# Design review: a minibinder against an Ensifer response regulator

The starting design is a 94-residue helical minibinder with no reliably predicted position on its target, a response regulator from Ensifer (possibly a single domain of it).

Target sequence: MFVTEGRSVLVLEDEPIIALDLEELLAEAGFEIVQVFSACADAAAWLEANTPQLGILDPRVRDGFCTSIAQTLLERSVPFIVYSGQAPAPDDETSSVFSKGIFLTKPCRPDILLNAIATETLRTG

Starting design: SFILHRVYDSMSSEDAEDLRELLTALLYKLLEKVDKIDDEDDLDKILEEAVKALEKVIREYVSDDEDAEEFLEFYAQRFRWLLLRRFKRRRRRR

Structure prediction before any mutation:
Amino acid sequence: MFVTEGRSVLVLEDEPIIALDLEELLAEAGFEIVQVFSACADAAAWLEANTPQLGILDPRVRDGFCTSIAQTLLERSVPFIVYSGQAPAPDDETSSVFSKGIFLTKPCRPDILLNAIATETLRTG
Amino acid sequence: SFILHRVYDSMSSEDAEDLRELLTALLYKLLEKVDKIDDEDDLDKILEEAVKALEKVIREYVSDDEDAEEFLEFYAQRFRWLLLRRFKRRRRRR
């Protein structure tokens, strides 16, 4: 497994304004490498050669639900935040793997998001 | 993100792409302005400019008044947070 040097984050977000907001917050939190993808397929391709230290995942982006991305991160023991426009639904065939991450609902105050990022990156392992 | 999908799905894919590009370009222009100021009064002027510019762009693509208002509120809140955070970061770095 190849681990990117430095503190790295995989971001799965298809709204450009939200993606830029996350990039700036992550830079403030000390992440040197932020990989932003708007499609599950591109994130999956990147994960074939890379493993981030943290994931921030919108569970649904332009090409659908990204359950496989969350499964890959879980299998590699990479913590992730699920950054969703809606609270977790009771109907959860795809949401069971996402429940292994920390849920934050959009929009989220920047201090809450920064605290979640700090907490998850301290829980390595 | 649920609200964004509903509104974007109500327009052609060309219009949705154009709107995303215009909103992104607007944000980058406003960020450049924030990078050049030191005064909170100037920041307030940029924030007022942001809301007015967002409304002009959104109303060109979203004709339903209720949808346009929801779209504007979502993006205005995000722009506000981004611009304020950029301004505060510069002041902390002095």

All structures and binding effects here are computed predictions, not experimental measurements. Each candidate is made from and compared with the template, the best design so far.

## The binder's N-terminal end and helix 4

The first candidate combines S1Q, in the binder's N-terminal loop, with L82R in helix 4. Without a settled pose, neither old residue has identifiable partners. It ranks about the same, and the starting design remains the template. The new side chains cannot be placed reliably either.

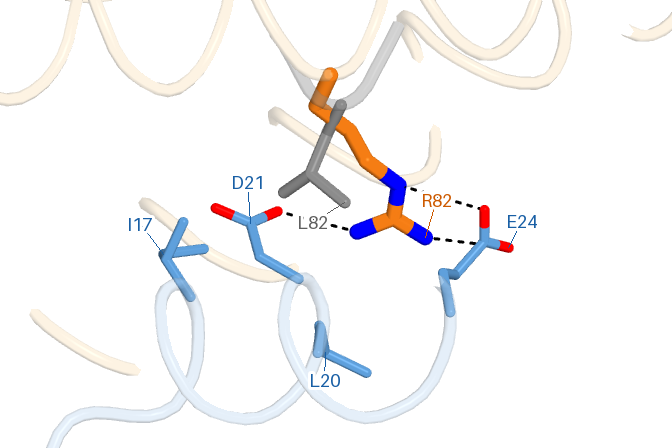
Binder edit L82R, with the old side chain gray, the new one orange, and target residues I17, L20, D21 and E24 blue. Throughout, dashed lines are the polar contacts of just the one model drawn; the discussion ignores those that don't recur across predictions.

Q77N shortens an amide side chain in helix 4, and R89F trades a charge for an aromatic ring, both at positions without established contacts. The pair is predicted to weaken binding and is dropped. The pose remains too uncertain to suggest why.

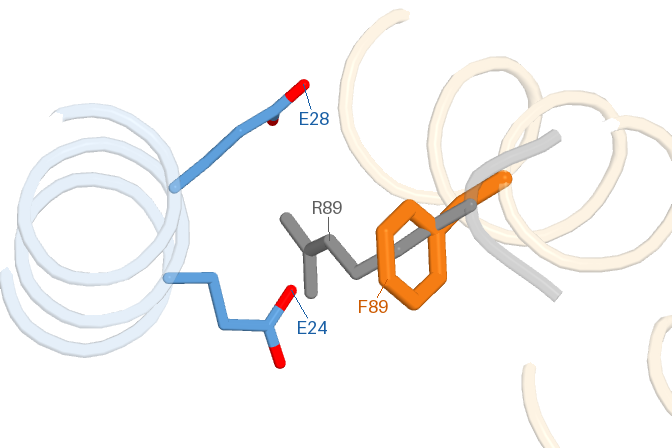
Binder edit R89F with target residues E24 and E28.

Y8G removes a ring from helix 1, while F74Y adds a hydroxyl in helix 4. What the original rings touch is unknown. The edits are predicted to be harmless but bring no gain and are not kept. The binder's placement is still unresolved.

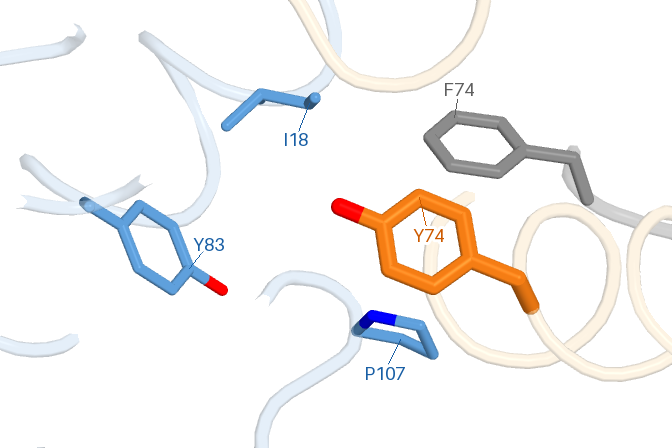
Binder edit F74Y with target residues I18, Y83 and P107.

L4I in helix 1, Y28Q in helix 2 and L82K in helix 4 likewise replace residues with no defined partners. This candidate ranks worse and is set aside. It offers no dependable contacts to explain the decline.

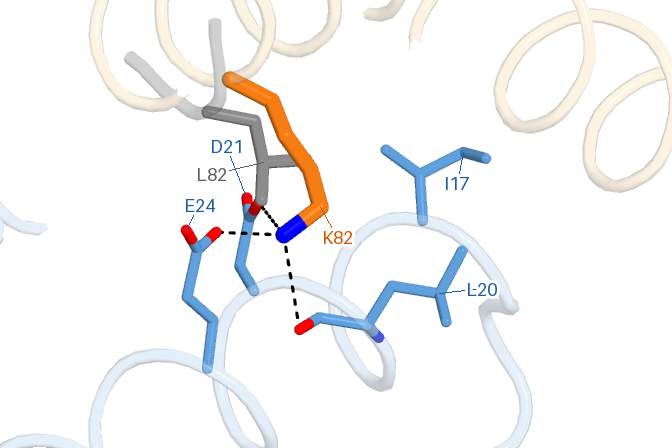
Binder edit L82K with target residues I17, L20, D21 and E24.

Q77D, L82V and R86M, also at positions with unknown contacts, make helix 4 less positive. They are predicted to be harmful and are discarded. Valine's low helix propensity could contribute, but there is no trustworthy pose to interpret.

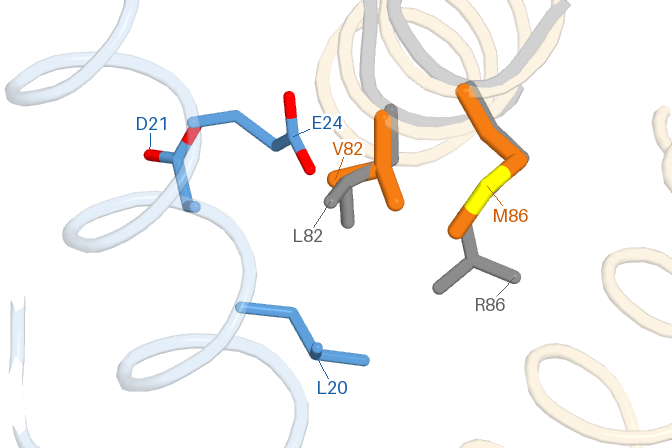
Binder edits L82V and R86M with target L20, D21 and E24, the old binder overlaid on the new pose.

S1F, Y8V and L82E put a ring at the binder's N terminus, a branched residue in helix 1 and an acid in helix 4. The old residues have no assigned partners. The result ranks worse, leaving the template unchanged. Both the pose and the cause remain unclear.

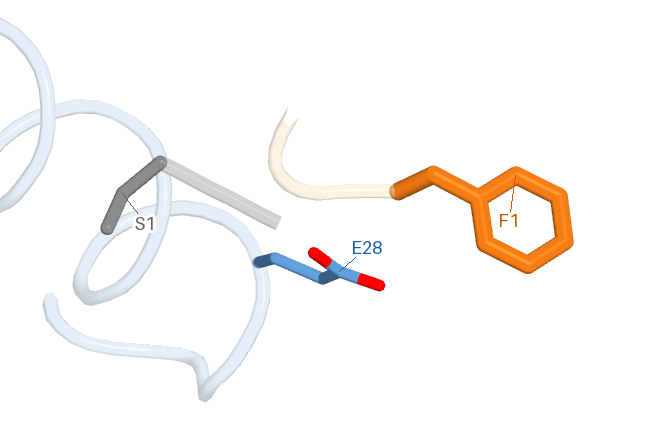
Binder edit S1F with target E28, the old binder overlaid on the new pose.

## Binder helices and the target's E15 to L25 stretch

L82M swaps a branched hydrophobic side chain for a flexible one, and R86P puts proline a turn further along helix 4. Neither old residue has reliable contacts. The pair is predicted to strengthen binding, and this candidate becomes the template.

The binder now has a well-defined pose, with its M82 resting against target I17, L20 and D21, while its P86 makes no lasting contact. Methionine may mould to this helical surface better than leucine, or proline may reshape the end of helix 4. Their effects cannot be separated.

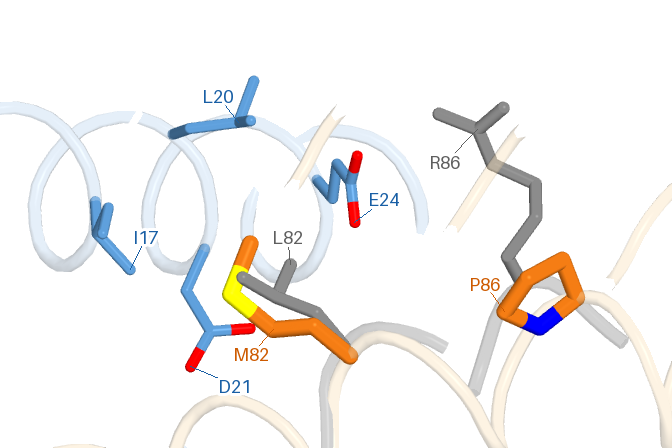
Binder edits L82M and R86P with target residues I17, L20, D21 and E24.

The next candidate carries D9L, R20Q and Y75H. In the template, binder D9 in helix 1 forms a salt bridge with target R60, and binder R20 in helix 2 lies against target P16. Binder Y75 in helix 4 covers target E15 and I17 and hydrogen-bonds to E15. The candidate ranks far worse and is dropped. Its pose becomes uncertain, plausibly because contacts from several helices are disturbed together.

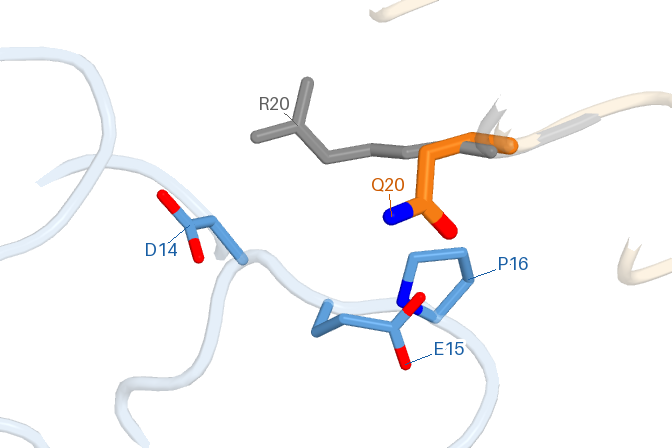
Binder edit R20Q with target D14, E15 and P16, the candidate overlaid on the template's pose.

L23M in helix 2 comes with R78N and R85G in helix 4. Binder L23 only grazes target I17. Binder R78 forms a salt bridge with target D21 and a hydrogen bond with target Y83, while binder R85 pairs with target D21 and E24 and leans on L25. Together the edits are predicted to be helpful, and all enter the template.

Binder M23 still just brushes target I17, binder N78 hydrogen-bonds to target D21, and the new glycine has no consistent partner. Elsewhere, binder L4 and Y8 settle against target E15, and binder R20 forms a salt bridge with it. Binder H5 and D9 release target R60, and binder L27 leaves target I17. The gain despite lost salt bridges may reflect this redistribution, though no single edit can take the credit.

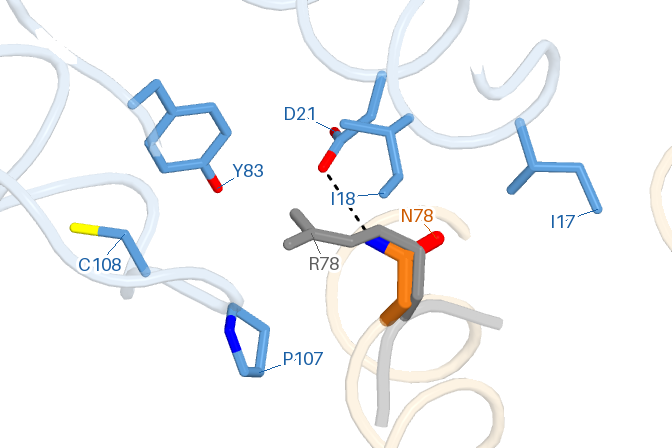
Binder edit R78N with target residues I17, I18, D21, Y83, P107 and C108.

Y75F, F79V and M82E all fall on helix 4, where binder Y75 and F79 press on target I17 and binder M82 meets target L20 and D21. Predicted binding weakens sharply, so the template stands. No dependable pose remains. Valine probably covers I17 less fully, and glutamate may be repelled by D21, while the cost of losing the tyrosine hydroxyl is unknown.

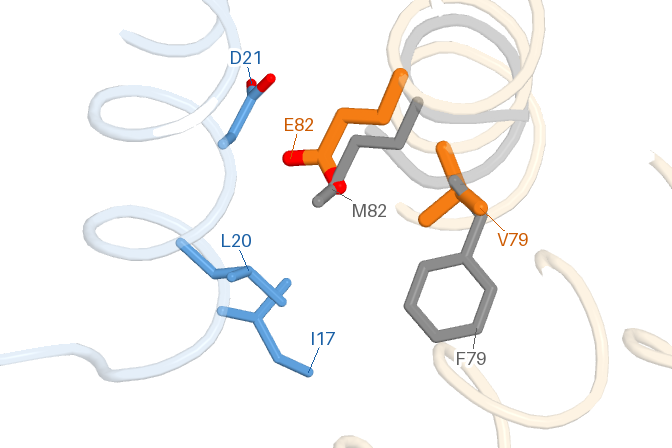
Binder edits M82E and F79V with target I17, L20 and D21, the candidate overlaid on the template's pose.

## The target's loops and the patch around I17

L4S, R20G and Y75H each shrink a side chain. Binder L4 touches target E15, binder R20 pairs with that glutamate and rests on target P16, and binder Y75 sits on target I17. The combination ranks far worse and is not kept. The binder can no longer be placed reliably, perhaps because smaller residues leave this stretch uncovered and glycine loosens helix 2.

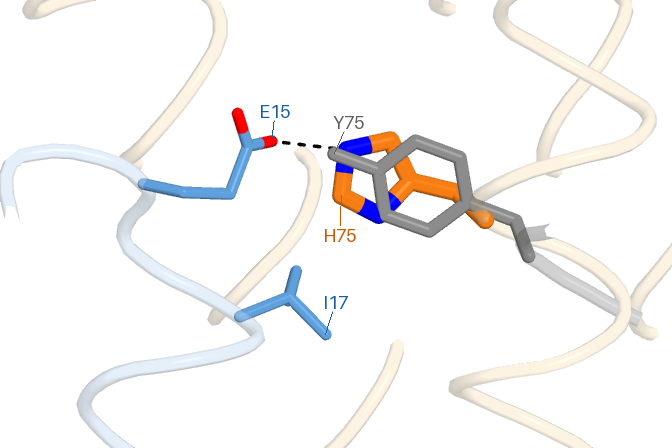
Binder edit Y75H with target residues E15 and I17.

S1R and F2L alter the N-terminal loop, where binder S1 skims target Q86 and binder F2 lies against target G85 and K106. They are predicted to be very harmful and are discarded. The pose loses definition. A flat ring may suit the surface at the target's glycine better than leucine does, although a new arginine near target K106 could also be unfavorable.

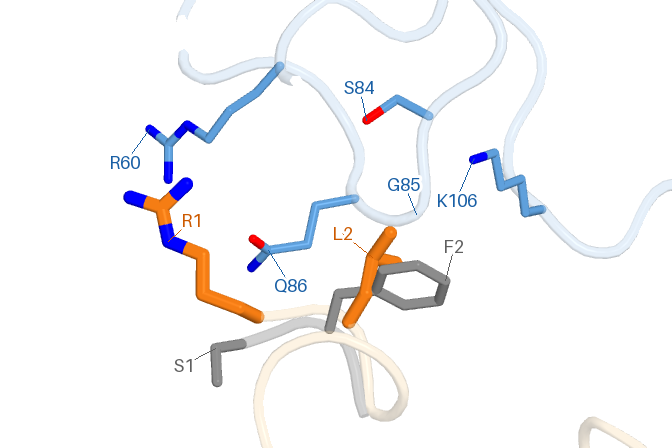
Binder edits F2L and S1R with target R60, G85, Q86 and K106, the candidate overlaid on the template's pose.

F79Y adds a hydroxyl to a binder ring on target I17, and M82I replaces the methionine spanning target L20 and D21. This candidate ranks far worse, and the template stays.

Binder Y79 keeps target I17, but binder I82 reaches only target D21. Binder Y28 also loses target L20, and binder N78 loses its hydrogen bond, although binder H5 and L27 regain target R60 and I17, respectively. Uncovering L20 is a plausible cost, as is placing a hydroxyl in nonpolar surroundings.

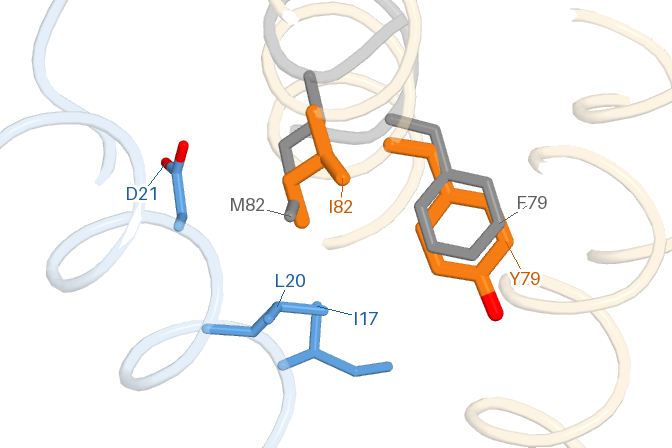
Binder edits M82I and F79Y with target residues I17, L20 and D21.

S1Q, R20H and M82K replace, in order, the serine grazing target Q86, the arginine at target E15 and P16, and the methionine on target L20 and D21. They are predicted to weaken binding greatly and are dropped. No clear pose emerges. Lysine could in principle pair with D21, but its charge may sit poorly against L20, and histidine lacks arginine's reach.

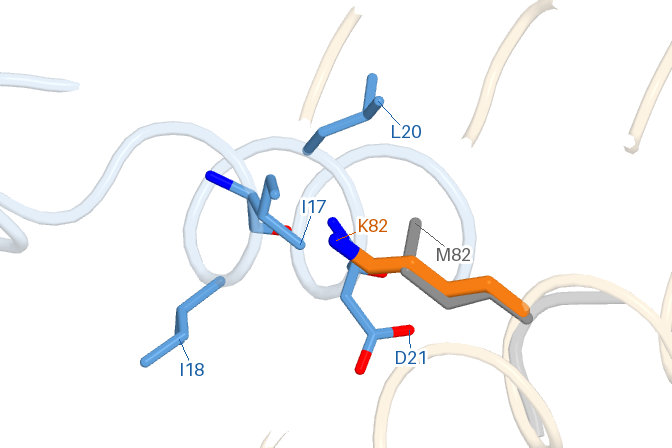
Binder edit M82K with target I17, I18, L20 and D21, the candidate overlaid on the template's pose.

Y28L, F79Y and R92K change binder residues that respectively rest on target L20, rest on target I17 and lightly touch target E28. The candidate ranks far worse and is set aside. The binder shifts, with its Y79 still on target I17 but its L28 and K92 making no persistent contact. Leucine may be too short to reach target L20, though the added hydroxyl is again a suspect.

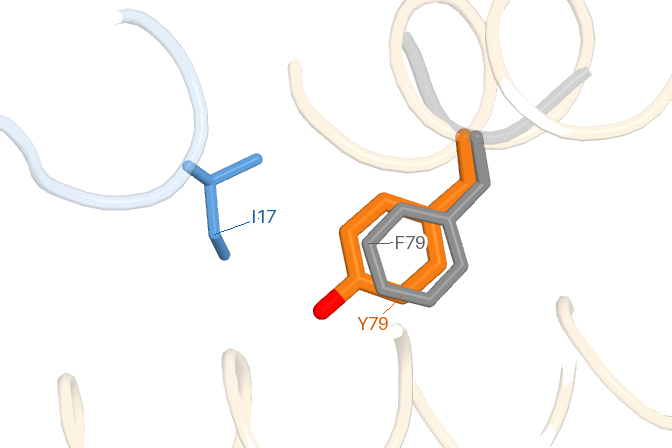
Binder edit F79Y with target residue I17.

F2D, F74V and W81H replace aromatic residues along the target's K106 to P110 segment. Binder F2 meets target G85 and K106, binder F74 meets target I18, K106 and P107, and binder W81 lies across target P107, C108, R109 and P110. The edits are predicted to be severely harmful and are not retained. The pose becomes unreliable, probably because smaller or more polar side chains cannot replace such broad nonpolar surfaces.

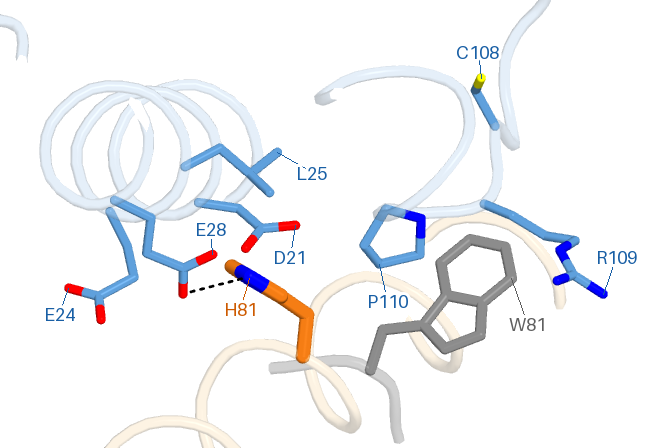
Binder edit W81H with target residues including D21, L25, C108, R109 and P110.

## Binder helices 2 and 4 along the target helix

T24V and Y28F each remove a hydroxyl from helix 2, and G85R returns arginine to helix 4. Binder T24 scarcely reaches target I17, binder Y28 rests on target L20, and binder G85 has no stable contact. The candidate ranks better and becomes the template.

Binder V24 now sits against target P16, binder F28 keeps target L20, and binder R85 forms salt bridges with target D21 and E24. Binder H5 and D9 engage target R60 again. Meanwhile, target E15 loses binder Y8 and its salt bridge with binder R20, and target D21 loses its hydrogen bond with binder N78. Better nonpolar packing and charge matching may both contribute.

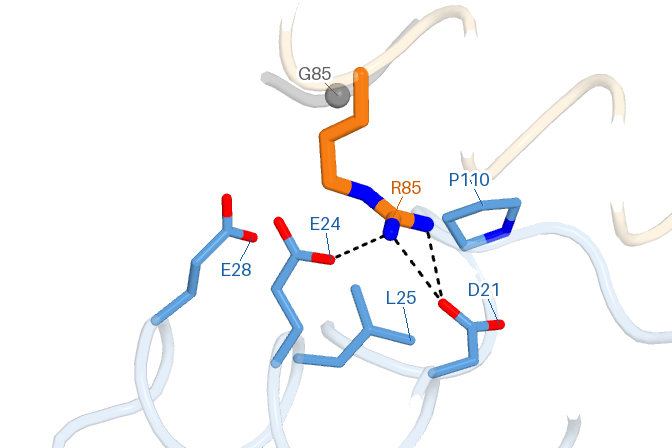
Binder edit G85R with target residues D21, E24, L25, E28 and P110.

F28L, F74Y and Y75E come together. Binder F28 covers target L20, binder F74 contacts target I18, K106 and P107, and binder Y75 lies on target E15 and I17, hydrogen-bonding to E15. Binding is predicted to weaken markedly, so the edits are dropped.

Binder L28 loses regular contact, binder Y74 keeps only target P107, and binder E75 merely grazes target I17. Binder R20 regains its salt bridge with target E15, but those from binder D9 to target R60 and binder R85 to target E24 disappear, as does the packing of binder H5 against R60. Lost ring packing and repulsion between binder E75 and target E15 are likely causes.

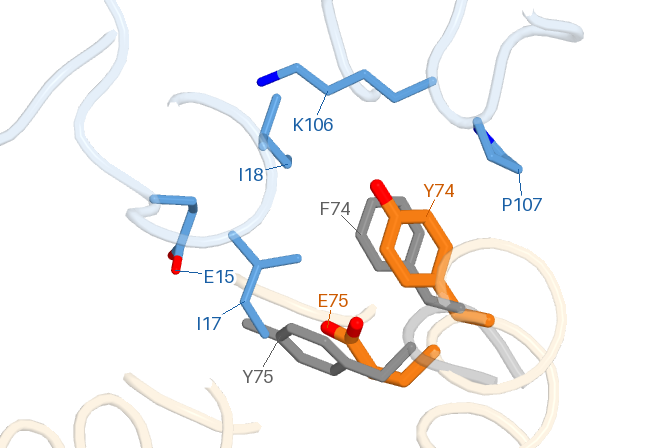
Binder edits F74Y and Y75E with target residues E15, I17, I18, K106 and P107.

D9E lengthens the binder acid paired with target R60, L27Q makes a residue on target I17 polar, and F28W enlarges the ring on target L20. This candidate ranks far worse and is not adopted.

The binder takes a different pose, in which its E9 has no regular partner. Binder Q27 lies against target E15, P16 and I17, hydrogen-bonding to E15 and the backbone of I17. Binder W28 rests on target P16 and hydrogen-bonds to the backbone of target D14. These new bonds apparently do not compensate for the arrangement they displace.

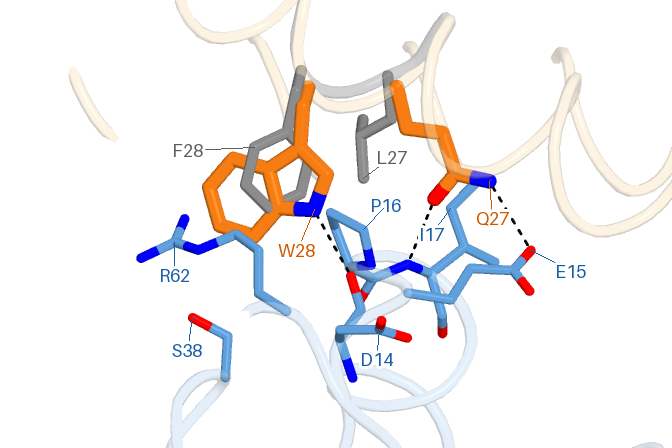
Binder edits L27Q and F28W with target D14, E15, P16 and I17, the old binder overlaid on the new pose.

## The whole interface

The best design carries L23M, T24V, Y28F, R78N, L82M and R86P, with binder position 85 back at its original arginine. It ranks far better than the start and has a confidently predicted interface.

Best design: SFILHRVYDSMSSEDAEDLRELMVALLFKLLEKVDKIDDEDDLDKILEEAVKALEKVIREYVSDDEDAEEFLEFYAQNFRWMLLRPFKRRRRRR

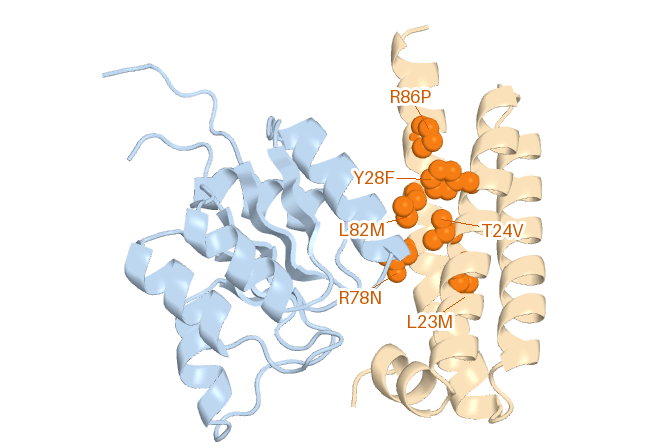
The whole final complex, with the target pale blue, the binder pale orange and side chains that differ from the start as orange spheres.

The predictions favor a nonpolar cover over target P16, I17 and L20, though every positional preference is inferred from combined edits. Binder M23, L27, Y75 and F79 surround I17, binder V24 and the long side chain of R20 rest on P16, and binder F28 and M82 cover L20. Phenylalanine or tyrosine appears suitable at position 28, phenylalanine at 79 and methionine at 82. Along the target's K106 to P110 segment, the predictions favor the large rings of binder F2, F74 and W81.

Polar partners border this core. Binder Y75 hydrogen-bonds to target E15, which binder L4 also touches, and binder H5 and D9 hold target R60. Binder R85 pairs with target D21 and E24, and binder R89 with target E24 and E28. The salt bridges look more negotiable than the packing, since one candidate ranks better despite losing several.

The predictions argue against shrinking the interface rings, replacing binder R20 or Y75, putting charged or beta-branched residues at binder position 82, and trading nonpolar contact at target I17 for extra hydrogen bonds.